# Shaping a nanobody against a Nocardia phosphopantetheine-binding protein

An arginine projecting from a helix, with leucine and methionine on one side and glycine and alanines on the other, marked this site on a phosphopantetheine-binding protein from an unclassified Nocardia. All structures and binding effects described here came from computational prediction, with none measured at the bench.

Target sequence: MYEAQDESVAAAADRWTIEDLRNAAAKALGFATWSLPDDADLFEHGLDSLRMMRLAGALRAGGYDVPLRVLAETPTLAAWFEIIRESGEQR

Starting nanobody (VHH): EVQLAESGGGLVEPGGSLRLSCAASGRISRIFVMGWGRQAPGKQRELVATISSDGETAYVDSVKGRFTISRDNAKNTVYLQMNSLKPEDTAVYYCNALVRLRGGSVDDSWGQGTQVTVSS

Backbone model:
């Protein structure tokens, strides 16, 4: 007899969480897992223009059209998550 | 599904030029980023050049001033013009595309690669 599985374990629904952003950043930077503080300066941790371009593309794919210059001005996950929250609030 | 068709690799002498092409096809509704990576013998794959849907470009430092990425939006095609080639540029070059498919899913695909060999 099969027991019902909990089917509420879901991928990100409509809006990104901070964990979604961490996962996208980890992929762009080539990390297996994210372990940096959210206020770490990502240019000191391997971010460059190539990786930032790919991350901006991932954000667009998630529904967040953030210009590269805005990401570069405050290169931390904390700042980027605030931008994402504000972008979605104006949609 | 996305198919990435690379072409333009070959054997060239140091100082020579090659032009790589990559055409993206499939049920694509939007392209977010296209680009090129390369993998030299005994090394990990590295990103070389990217171009966004808005036409912004980025390059790894070792190719700046020598390589130029460009695109033809009508054909979903990107090009890599490689000038002043050095033996250190010898690698398999892979096309990459981040796209949305018509079903709404996002696909981050790499091509099968084209060999570039720079030797005297």
């Amino acid at each position: 007899m099969y027991e019902a599985q909990d089917e509420s374990v879901a991928a990100a629904a409509d809006r990104w969480t901070i964990e979604d952003l961490r996962n996208a950043a980890a992929k762009a930077l080539g990390f297996a897992t994210w372990s940096l503080p959210d206020d770490a300066d990502l240019f000191e941790h391997g971010l460059d223009s190539l990786r930032m371009m790919r991350l901006a593309g991932a954000l667009r794919a998630g529904g967040y059209d953030v210009p590269l210059r805005v990401l570069a001005e405050t290169p931390t996950l904390a700042a980027w998550f605030e931008i994402i929250r504000e972008s979605g609030e104006q949609r | 599904e996305v198919q990435l068709a690379e072409s333009g690799g070959g054997l060239v002498e140091p100082g020579g030029s090659l032009r790589l092409s990559c055409a993206a096809s499939g049920r694509i509704s939007r392209i977010f980023v296209m680009g090129w990576g390369r993998q030299a013998p005994g090394k990990q794959r590295e990103l070389v050049a990217t171009i966004s849907s808005d036409g912004e470009t980025a390059y790894v430092d070792s190719v700046k001033g020598r390589f130029t990425i460009s695109r033809d939006n009508a054909k979903n095609t990107v090009y890599l013009q490689m000038n002043s080639l050095k033996p250190e540029d010898t690698a398999v070059y892979y096309c990459n595309a981040l796209v949305r498919l018509r079903g709404g899913s996002v696909d981050d695909s790499w091509g099968q690669g084209t060999q570039v060999t720079v030797s005297s």

Numbering ran sequentially along each chain, without an antibody scheme. That arginine, target R54, initially formed a hydrogen bond with binder N96 and a salt bridge with binder D108, while the binder's framework residue L47 lay against it. Each trial was compared with the parent sequence, meaning the best design up to that point.

## The CDR loops along the target's R54 helix

Trial 1 made the change T50R in CDR2, and predicted affinity fell. The threonine had rested against target L50 and M53, whereas the variant could not be placed reliably. A long, charged side chain probably suited this hydrophobic patch poorly, especially near target R54.

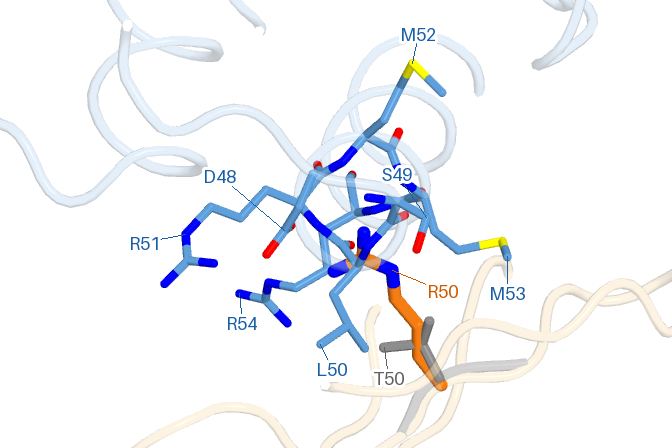
T50R overlaid on the parent's pose, with the old side chain gray, the new one orange and target residues, including L50, M53 and R54, blue. The close-ups each come from a single predicted structure, whose polar contacts are dashed; the description keeps to bonds found in a majority of the models.

V106L in CDR3, trial 2, was computed to be unfavorable. Valine had packed against target A61. Leucine may have been too long for the space, although no dependable pose emerged to show it.

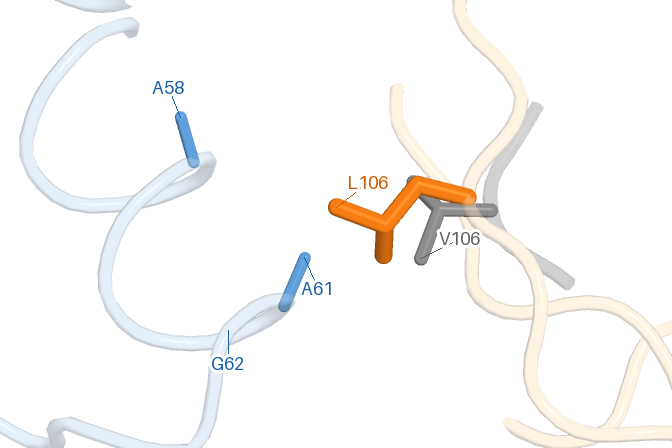
V106L overlaid on the parent's pose beside target A58, A61 and G62.

Trial 3 introduced V33P in CDR1 and lowered predicted affinity. Valine had only grazed target M53 and G57, and the variant's placement was uncertain, so contacts explained little. Proline might have distorted the loop's backbone.

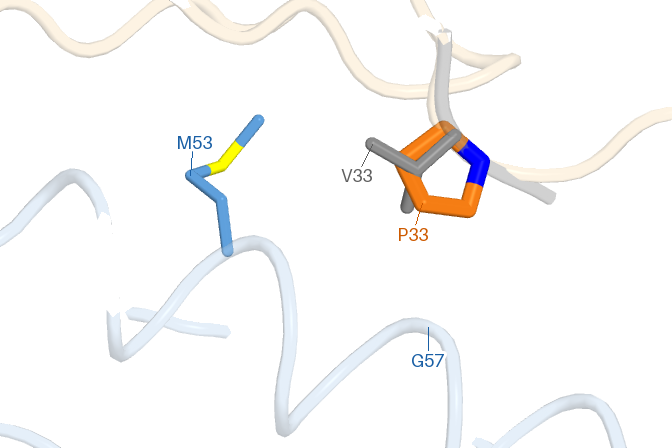
V33P with target M53 and G57.

With F32N in CDR1 and T57M in CDR2, trial 4, predicted affinity dropped. Binder F32 had covered target G57, R60 and A61, while binder T57 had scarcely reached target M53. No trustworthy complex resulted, and neither change could be blamed individually.

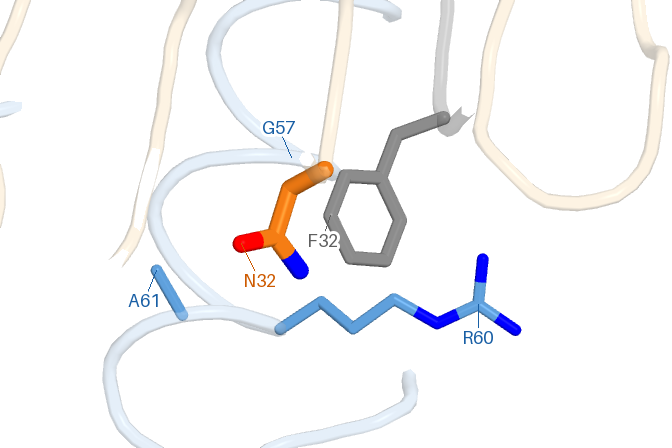
F32N with target G57, R60 and A61.

Trial 5, D108F in CDR3, was computed to be unfavorable. The aspartate had formed salt bridges with target K27 and R54, which phenylalanine cannot do. Losing that charge pairing plausibly explained why the variant found no well-defined pose.

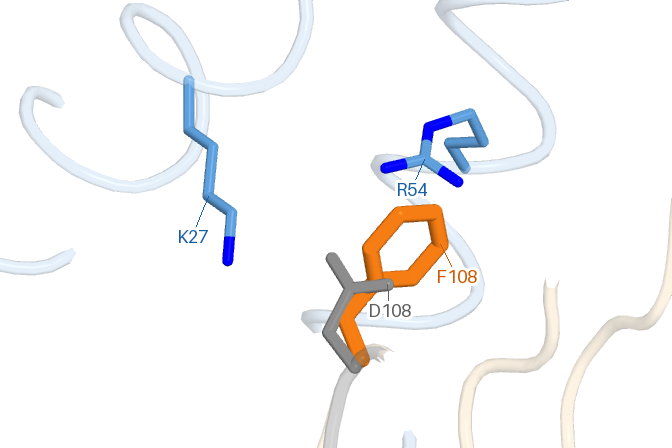
D108F overlaid on the parent's pose beside target K27 and R54.

## The CDR2 and CDR3 edges

Trial 6 combined E56S in CDR2 with G103R in CDR3, and predicted affinity rose sharply. Binder E56 had lain against target M53 and L68, and serine kept only the M53 contact. Binder G103 had lacked a steady partner, while arginine brushed target A13.

The nanobody also shifted. Binder V33 and T50 gained packing against target R54, and binder A58 against target M53. Binder R30 no longer sat near the like charge of target R60, but binder D54 lost its salt bridge to that residue, and binder L98 left target G57. The gain may have come from this broader resettling, with neither change tested alone. Both were carried into the new parent sequence.

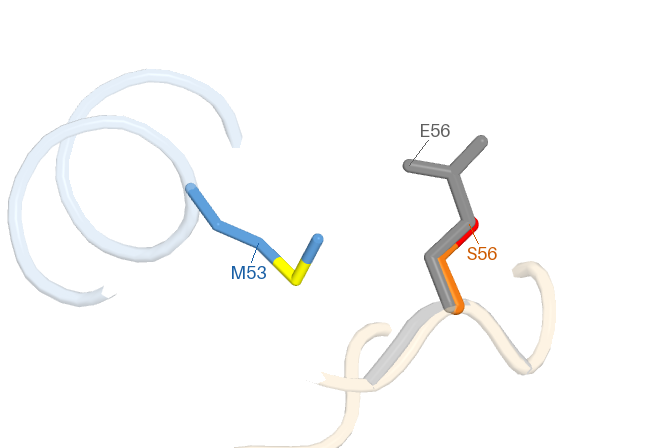
E56S beside target M53, with the old binder overlaid on the new pose.

## Around target K27 and R54

In trial 7, D107N in CDR3 sent predicted affinity steeply down. A salt bridge to target K27 became a hydrogen bond, and the pose moved. Because asparagine is nearly the same shape as aspartate, the negative charge was probably what mattered.

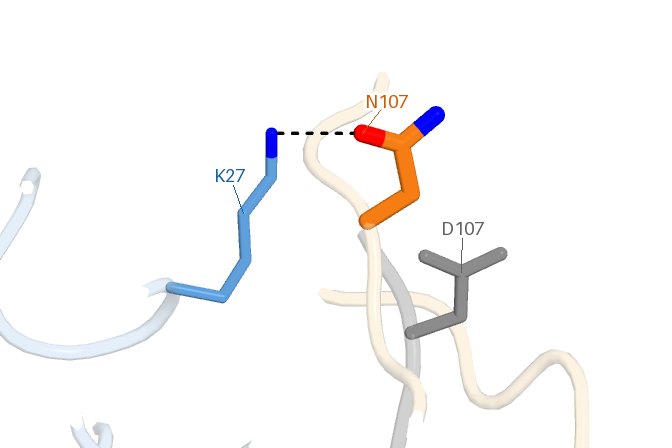
D107N with target K27.

The CDR3 pair V106L and D108W, trial 8, was computed to be strongly unfavorable. In the parent sequence, binder V106 had nestled against target W16, A24 and A58, with a backbone hydrogen bond to target N23, and binder D108 had leaned on target K27. The variant had no reliable placement. Added bulk and lost charge were both plausible causes, consistent with the earlier single changes at these positions.

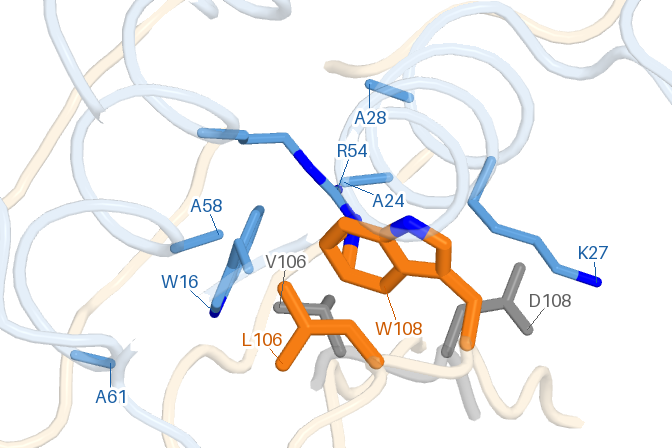
V106L and D108W among target residues including W16, A24, K27, R54 and A58.

Trial 9 placed L98R in CDR3, and predicted affinity fell a long way. Leucine had packed against target K27, A28 and R54. Lysine and arginine offer hydrocarbon stems to a leucine, but their charged tips would be expected to repel another arginine. The new pose was too uncertain to confirm this.

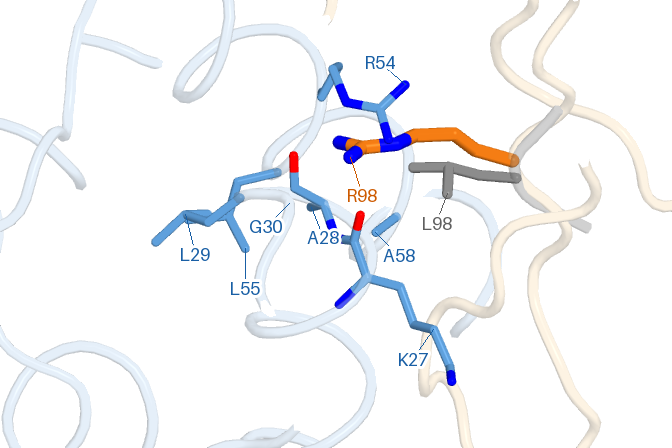
L98R overlaid on the parent's pose, near target residues including K27, A28 and R54.

V33P returned in trial 10, on the newer parent sequence, and was computed to be highly unfavorable. Valine now packed against target R54, whereas proline met target G57 instead. Losing the R54 contact may have added to a backbone penalty common to both proline trials.

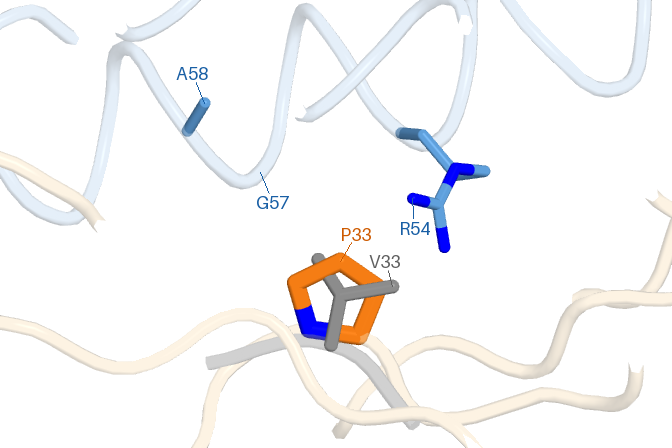
V33P with target R54, G57 and A58.

## The helix end near target A61

Trial 11 made R100V in CDR3, and predicted affinity declined. Valine kept the packing against target A61 but lost arginine's hydrogen bond to that residue's backbone. Elsewhere, binder R103 gained a hydrogen bond to the backbone of target R15 and a salt bridge with target D20. These apparently did not make up for the shorter side chain.

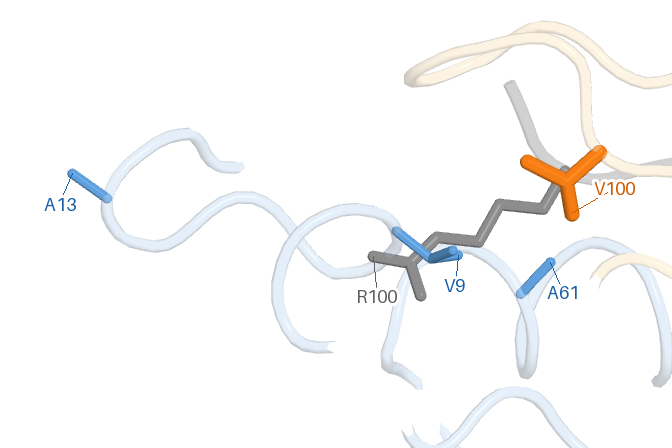
R100V with target V9, A13 and A61.

F32T in CDR1, trial 12, was computed to be favorable and joined the parent sequence. Phenylalanine had rested on target R60 and A61, while threonine settled against target G57. Glycine leaves the helix backbone exposed, and a compact, branched side chain may have fitted that surface better. Small size alone was not shown to be enough, since asparagine had appeared here only in an unfavorable pair.

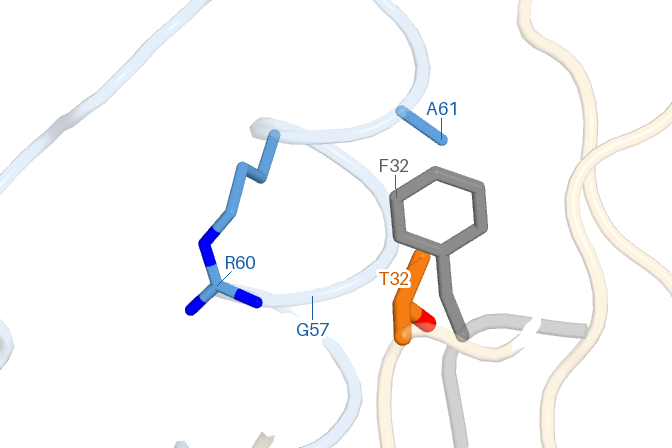
F32T with target G57, R60 and A61.

## CDR3 across the helical face

Trial 13 paired L98T with R103L, producing a large fall in predicted affinity. Binder L98 had contacted target R54 and A58, and binder R103 had lightly touched target W16. The variant could not be positioned with confidence. Reduced packing at binder position 98 or lost charge at 103 could have contributed, but the effects were not separated.

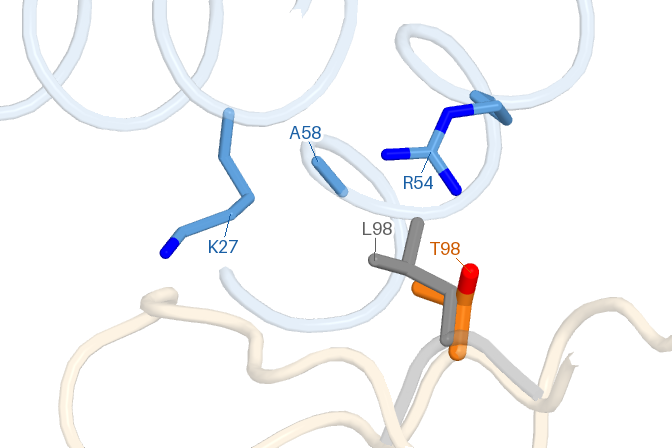
L98T overlaid on the parent's pose beside target K27, R54 and A58.

## CDR2 at target S49, L50 and M53

The binder change A58R, trial 14, was computed to be very unfavorable. Arginine touched target S49, L50 and M53 just as alanine had, yet the pose shifted. This suggested that the nanobody had to move to accommodate it.

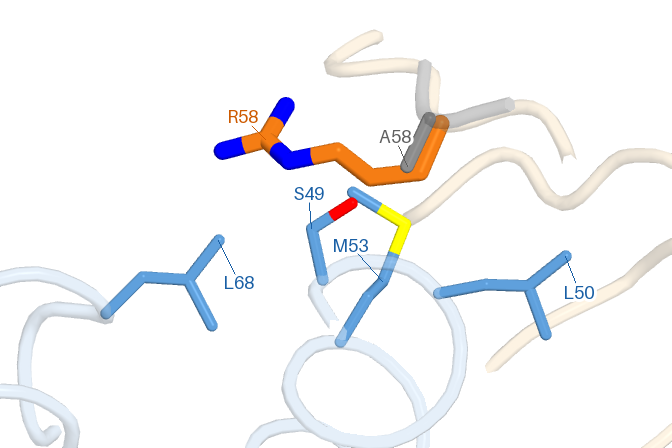
Binder A58R with target S49, L50, M53 and L68.

Trial 15 tested A58I at the same binder position, and predicted affinity fell sharply. Again the same target residues stayed in contact while the pose moved. With charged and hydrophobic replacements faring alike, size seemed the likeliest problem.

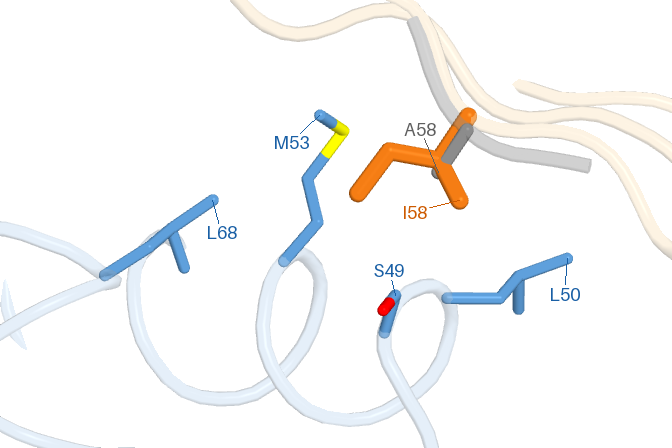
Binder A58I with target S49, L50, M53 and L68.

## CDR3 beside target A61

In trial 16, R100Y raised predicted affinity and was kept. In this parent sequence the arginine had packed against target A61 without its earlier hydrogen bond, whereas tyrosine covered both target A61 and G62. Binder R103 also gained packing against target W16 and D20, plus a salt bridge to D20. A flat ring may have spread over these small residues in a way valine could not, though the R103 contacts could have shared the credit.

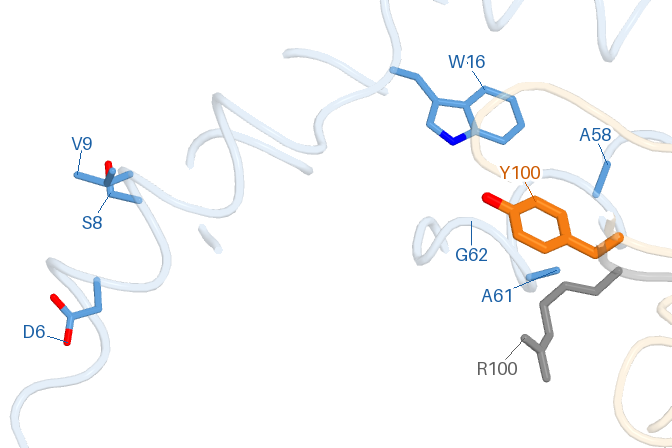
R100Y with target residues including W16, A58, A61 and G62.

## The whole interface

The best design carried F32T, E56S, R100Y and G103R. Its predicted affinity stood far above that of the starting nanobody, and its interface was modelled with confidence.

Final sequence: EVQLAESGGGLVEPGGSLRLSCAASGRISRITVMGWGRQAPGKQRELVATISSDGSTAYVDSVKGRFTISRDNAKNTVYLQMNSLKPEDTAVYYCNALVYLRRGSVDDSWGQGTQVTVSS

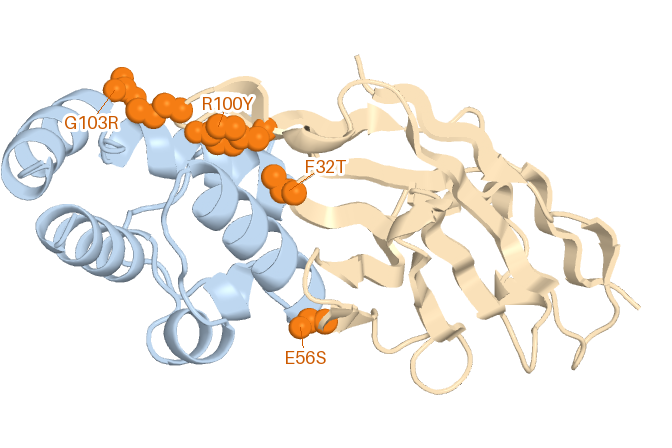
The final complex, with the target pale blue, the binder pale orange and side chains that differ from the start as orange spheres.

The predictions favored a binder that surrounded target R54, using nonpolar packing from V33, L47 and L98, a hydrogen bond from N96 and a salt bridge from D108. Target K27 was served similarly by binder V106 and the acidic D107. Near target L50 and M53, the modelled interface relied on small binder side chains: T50, S52 and especially A58.

Toward the rim, the predictions favored a compact threonine at binder position 32 against target G57 and an aromatic ring at 100 over target A61 and G62. Binder R103 reached target A13, W16 and D20, although its computed benefit was established only together with S56.

The changes to avoid, according to these predictions, were removing the binder's negative charge at 107, replacing D108 with an aromatic, putting arginine at 50 or 98, enlarging 58 or 106, shortening 100 to valine, and placing proline at 33.